# Changing a minibinder against a Microcystis restriction endonuclease domain-containing protein

Target sequence: MRKKAIYERTFRTPDYFIYDPFDGNSLQGWHLGADQRYHSLERNERGWLWCETLGYWLGTWEGTIDRETAIWARFYDPEGNLIPLPEEAAQEQAAAAQEQAAAAQEQLNATQQALEAERQRSQQLAARLREMGIEL

Starting binder: MRAVLIGNVYVFPLEGEDRRGREALLIFPTRDPDFDAEEAARLNFPDIVVEGGDPRFLRFFRRRR

The target is a restriction endonuclease domain-containing protein from Microcystis, possibly just one domain of it. The 65-residue binder lays its third strand alongside the target's strand from D15 to Y19, pairing through backbone hydrogen bonds. Its first helix and the following loop lie near target Y16, while its C-terminal loop reaches toward target D66, W72 and F75.

All structures and effects here are computed by prediction, and none is measured. Each design is compared with the template, the best design up to that point. Changes always name binder residues.

## F61L

Binder F61, in the C-terminal loop, rests against target E68. With leucine there, predicted affinity falls sharply. The complex cannot be modelled reliably, and the old contact alone does not explain so large a loss.

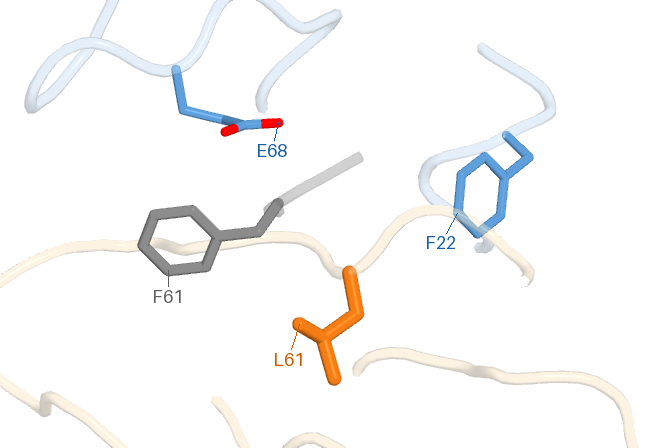
F61L near target F22 and E68, with the old side chain gray, the new one orange and target residues blue. Here and below, any dashes link polar atoms that lie close in one sampled model; the text goes by what most predictions agree on, which may be fewer bonds.

## R22Q

Binder R22, on the third strand, only grazes target D20. Glutamine brings a large fall in predicted affinity, and no dependable binding geometry emerges. Arginine's positive charge may complement the aspartate even without close contact.

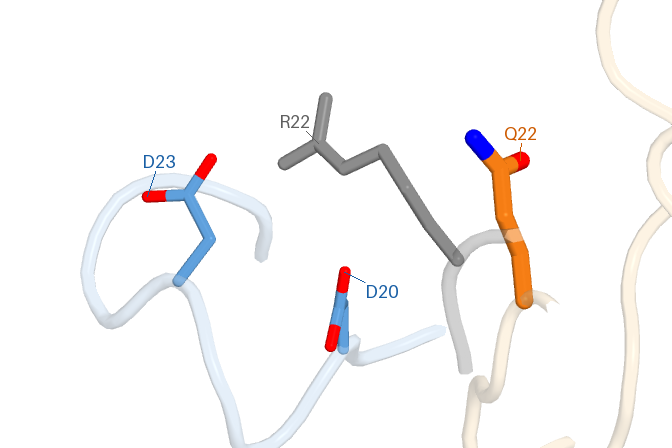
R22Q near target D20 and D23.

## F35L and F61L

Both changes replace loop phenylalanines: binder F35 touches target T13, and F61 touches target E68. Predicted affinity falls steeply, leaving the binder's placement uncertain. F61L already does this alone, so we learn little about F35L.

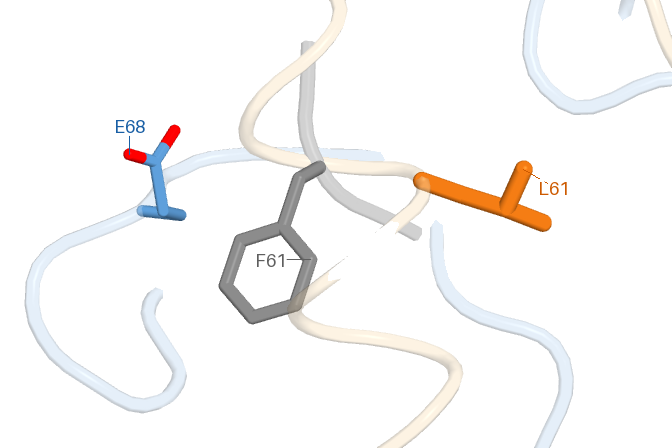
F61L near target E68, with the variant laid onto the template's pose.

## L58Y

Binder L58, in the C-terminal loop, leans on target F75. Predicted affinity rises with tyrosine, and this design becomes the template. Y58 meets target I65, W72 and L85, suggesting that the larger ring reaches hydrophobic surface that leucine leaves uncovered.

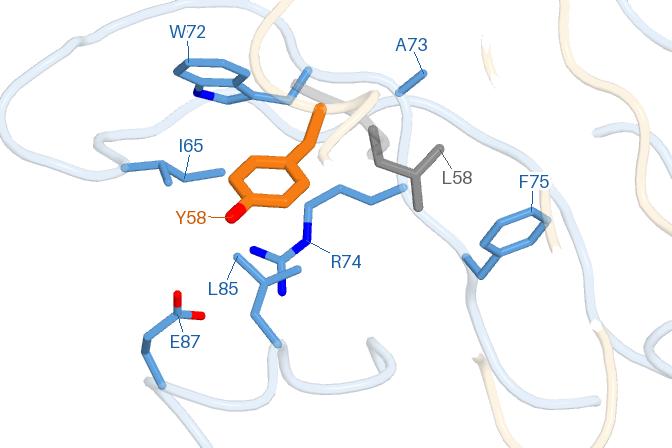
L58Y among target I65, W72, F75 and L85.

## A40M

Binder A40, in the first helix, brushes target F11. Methionine makes predicted affinity fall a long way, with no trustworthy arrangement of the chains. There may be too little room for a long side chain.

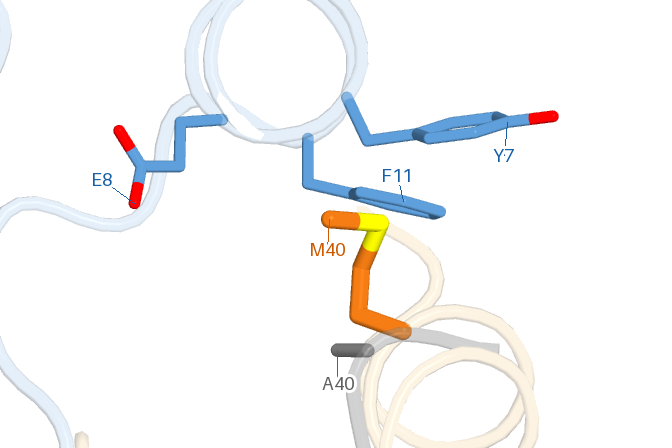
A40M near target Y7, E8 and F11, overlaid on the template's pose.

## L43R

On the same helix, binder L43 sits against target Y7 and F11. The result is a large fall in predicted affinity and an unresolved binding mode. Arginine's charged tip is probably a poor substitute for leucine beside these aromatic rings.

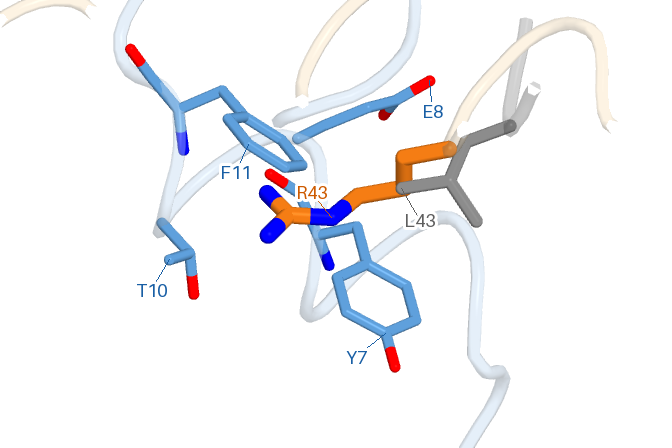
L43R near target Y7 and F11, overlaid on the template's pose.

## N44L and R63E

Binder N44, in the first helix, touches and hydrogen-bonds to target Y16, while R63, near the C-terminus, has no persistent target contact. Together the changes make predicted affinity fall sharply.

The binder shifts, and its V9 leaves target T53 and L54 for F75. L44 touches target Y7 and Y16 without the hydrogen bond, and E63 makes no lasting contact. The charge reversal may be unwelcome near acidic target D66 and E68, but this pair cannot separate the effects.

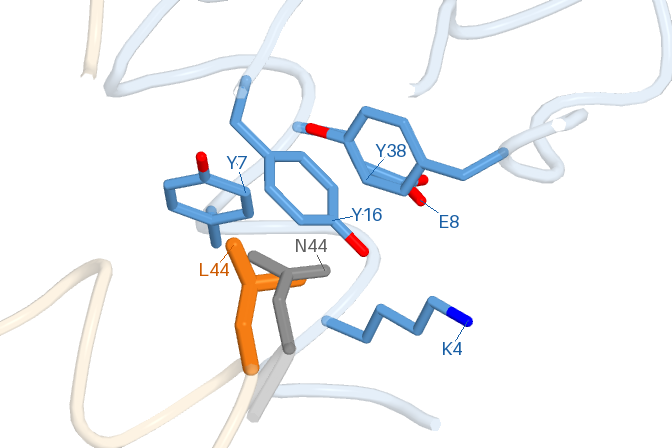
N44L near target Y7, Y16 and Y38.

## L26A and F57A

Binder L26, on the third strand, contacts target I18, and F57, in the C-terminal loop, contacts target A73 and F75. With both cut back to alanine, predicted affinity falls heavily and the docking becomes uncertain. Lost hydrophobic surface is a likely cause, though either change could be responsible.

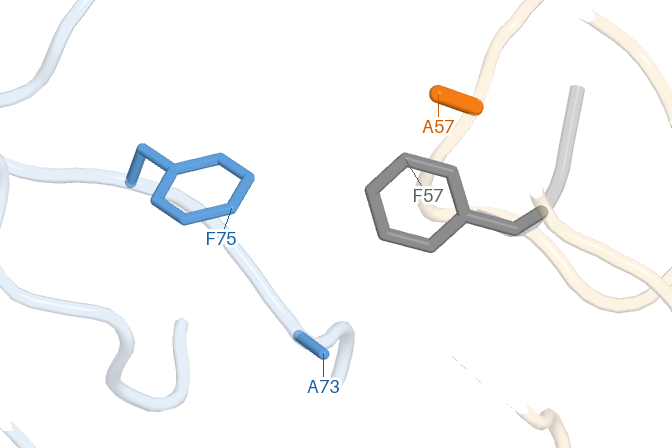
F57A near target A73 and F75.

## P29I

Binder P29, on the third strand, touches target F17, C51 and T53 and makes a backbone hydrogen bond to target T13. Isoleucine leaves predicted affinity essentially unchanged, so the template stays.

Unlike proline, isoleucine has a backbone NH, and I29 adds a backbone hydrogen bond with target D15 while also reaching target L54. Losses elsewhere may offset this: binder I6, V11 and Y58 let go of target Y56, F75 and W72, respectively.

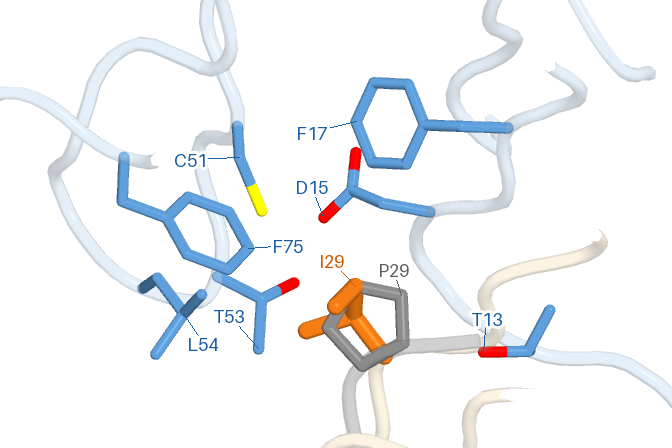
P29I among target D15, F17, C51, T53 and L54.

## E23Q

Binder E23, early in the third strand, lies against target P21 and F22. Glutamine makes predicted affinity rise, and it joins Y58 in the template. Q23 has the same partners, and binder R62 loses touch with target E68, so the contacts do not explain the gain. Removing a negative charge near target D20 plausibly helps.

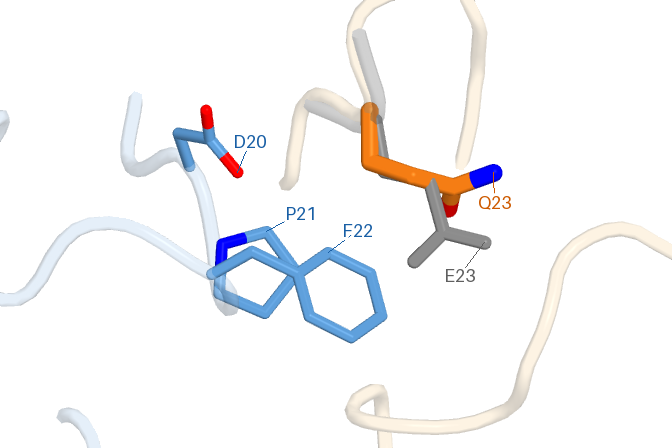
E23Q beside target D20, P21 and F22.

## P29H and N44A

In this template, binder P29 contacts target F17 and C51, and N44 contacts target Y16. Predicted affinity falls markedly, and the chains find no reliable fit. Histidine may be too bulky or polar for its pocket, or alanine too small to cover the tyrosine.

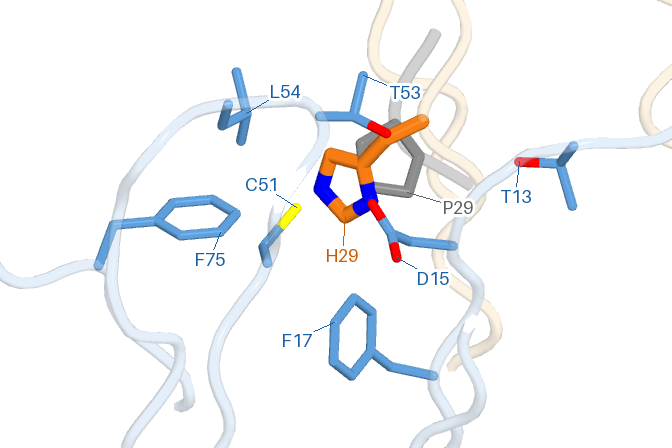
P29H among target F17, C51, T53 and L54.

## D36S

Binder D36, in the loop before the first helix, touches target F11. Serine produces a large fall in predicted affinity, with the complex left ill-defined. That contact offers little explanation, though aspartates often stabilize the start of a helix.

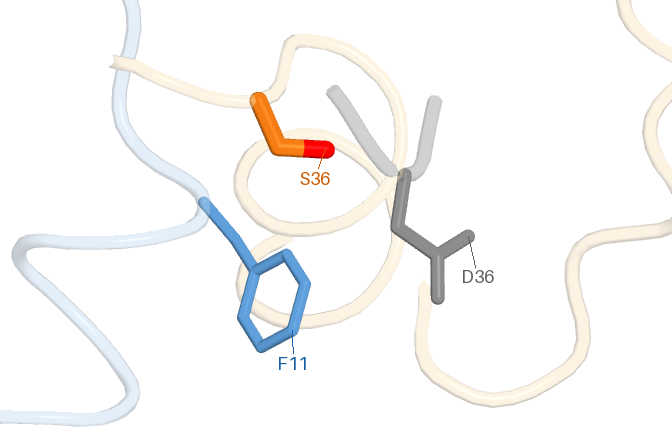
D36S near target F11, overlaid on the template's pose.

## P29V and F61L

Binder P29 touches target F17 and C51, while F61 now lies against target Y19, P21 and W72. Predicted affinity holds about level, and neither change is carried forward here.

V29 makes backbone hydrogen bonds with target T13 and D15 and adds contact with target T53 and L54. L61 keeps only target P21. So F61L is tolerated in this setting, perhaps because valine or the accumulated changes compensate for the missing ring.

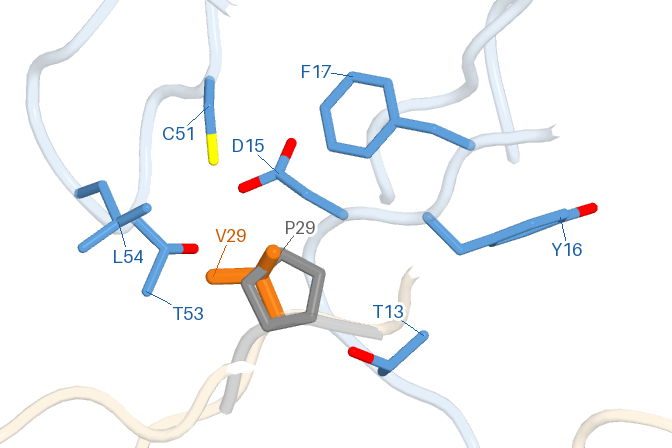
P29V among target D15, F17, C51, T53 and L54.

## P29V and N44L

Valine again replaces binder P29, which touches target F17 and C51, and leucine replaces N44, which touches target Y16. Predicted affinity rises, and both changes enter the template.

V29 forms backbone hydrogen bonds with target T13 and D15 and nestles against target C51, T53 and L54. L44 stays on target Y16. Binder T30 gains a hydrogen bond to the backbone of target R12, and binder F35 also reaches that arginine, although binder I6 loses target Y56 and F75.

Longer strand pairing and a nonpolar partner for the tyrosine may work together. Neither change is tested alone, and the earlier fall with N44L may reflect R63E or the different template.

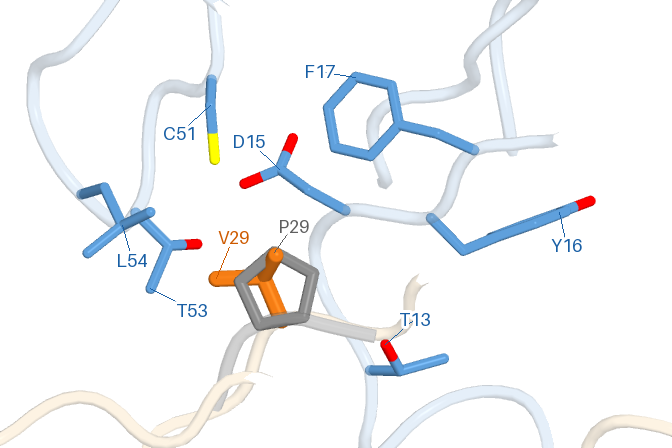
P29V near target T13, D15, C51, T53 and L54.

## P13A

Binder P13, on the second strand, has no regular contact with the target. Predicted affinity scarcely moves, and the template is retained. Alanine also stays clear of the target, consistent with a position outside the interface.

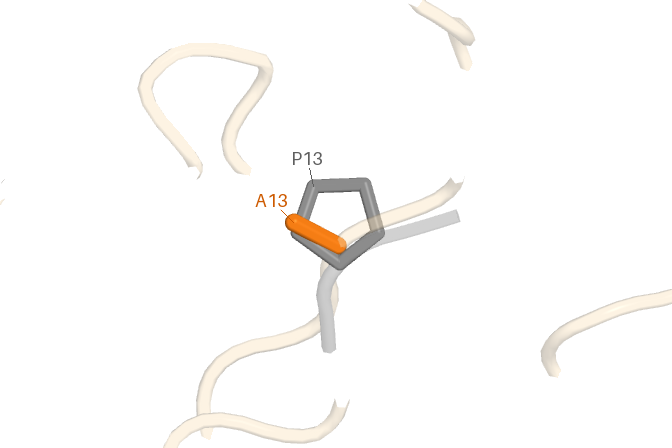
P13A, with no target residue close enough to be drawn.

## Q23F

Binder Q23 lies against target P21 and F22. With phenylalanine, predicted affinity falls substantially. F23 keeps only target F22, binder A24 loses target I18, and binder T30 and F35 lose target R12. The rigid ring may disturb how the whole strand sits.

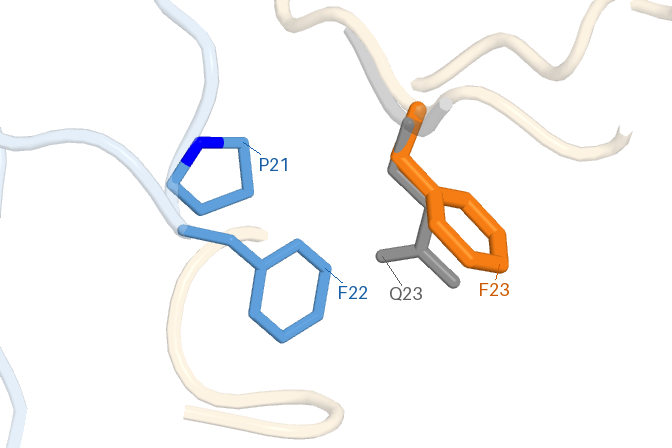
Q23F beside target P21 and F22.

## F28V

Binder F28, on the third strand, rests against target Y16. A large fall in predicted affinity follows the change to valine. V28 touches target T13 instead, and binder T30 loses its hydrogen bond to target R12. Valine is probably too short to replace the contact between aromatic rings.

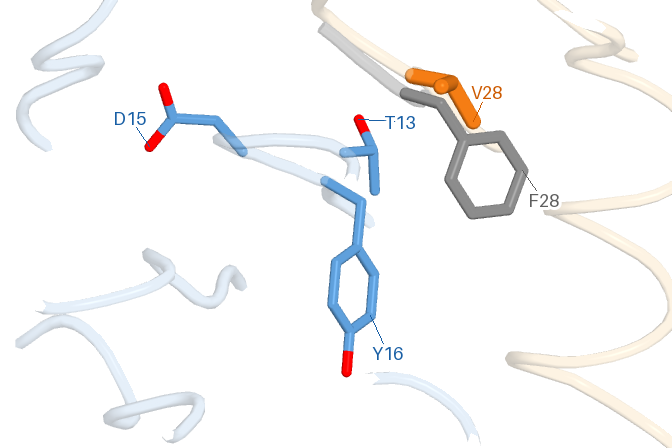
F28V near target T13, D15 and Y16.

## The resulting design

The best design carries E23Q, P29V, N44L and L58Y. Its interface is modelled with confidence, and its predicted affinity is far above that of the starting binder.

Final binder: MRAVLIGNVYVFPLEGEDRRGRQALLIFVTRDPDFDAEEAARLLFPDIVVEGGDPRFYRFFRRRR

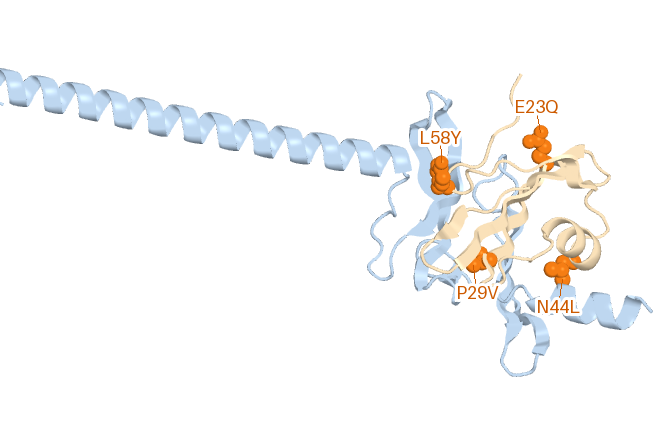
The final complex, with the target pale blue, the binder pale orange and side chains that differ from the start as orange spheres.

## What this target wants

The predictions favor a binder strand paired with the target's, with binder L25, I27 and V29 hydrogen-bonding to the backbones of target Y19, F17 and D15. At binder position 29, a branched hydrophobic residue fits beside target C51, T53 and L54, though the gain appears only when valine is combined with L44.

Hydrophobic side chains cover the neighboring surface. Binder F28, L44 and F45 surround target Y16, with a large ring favored at 28, and binder L26 meets target I18. Tyrosine is preferred to leucine at binder 58, ending up against target L85, and neutral glutamine is preferred to glutamate or phenylalanine at binder 23. At the edges, binder D32 and R56 form salt bridges with target R12 and D66.

The predictions also favor keeping binder R22 and D36, and they disfavor a long side chain at 40, arginine at 43, and trimming L26 and F57 together. Binder F61 is safer kept, since leucine is tolerated there only in a design with other changes.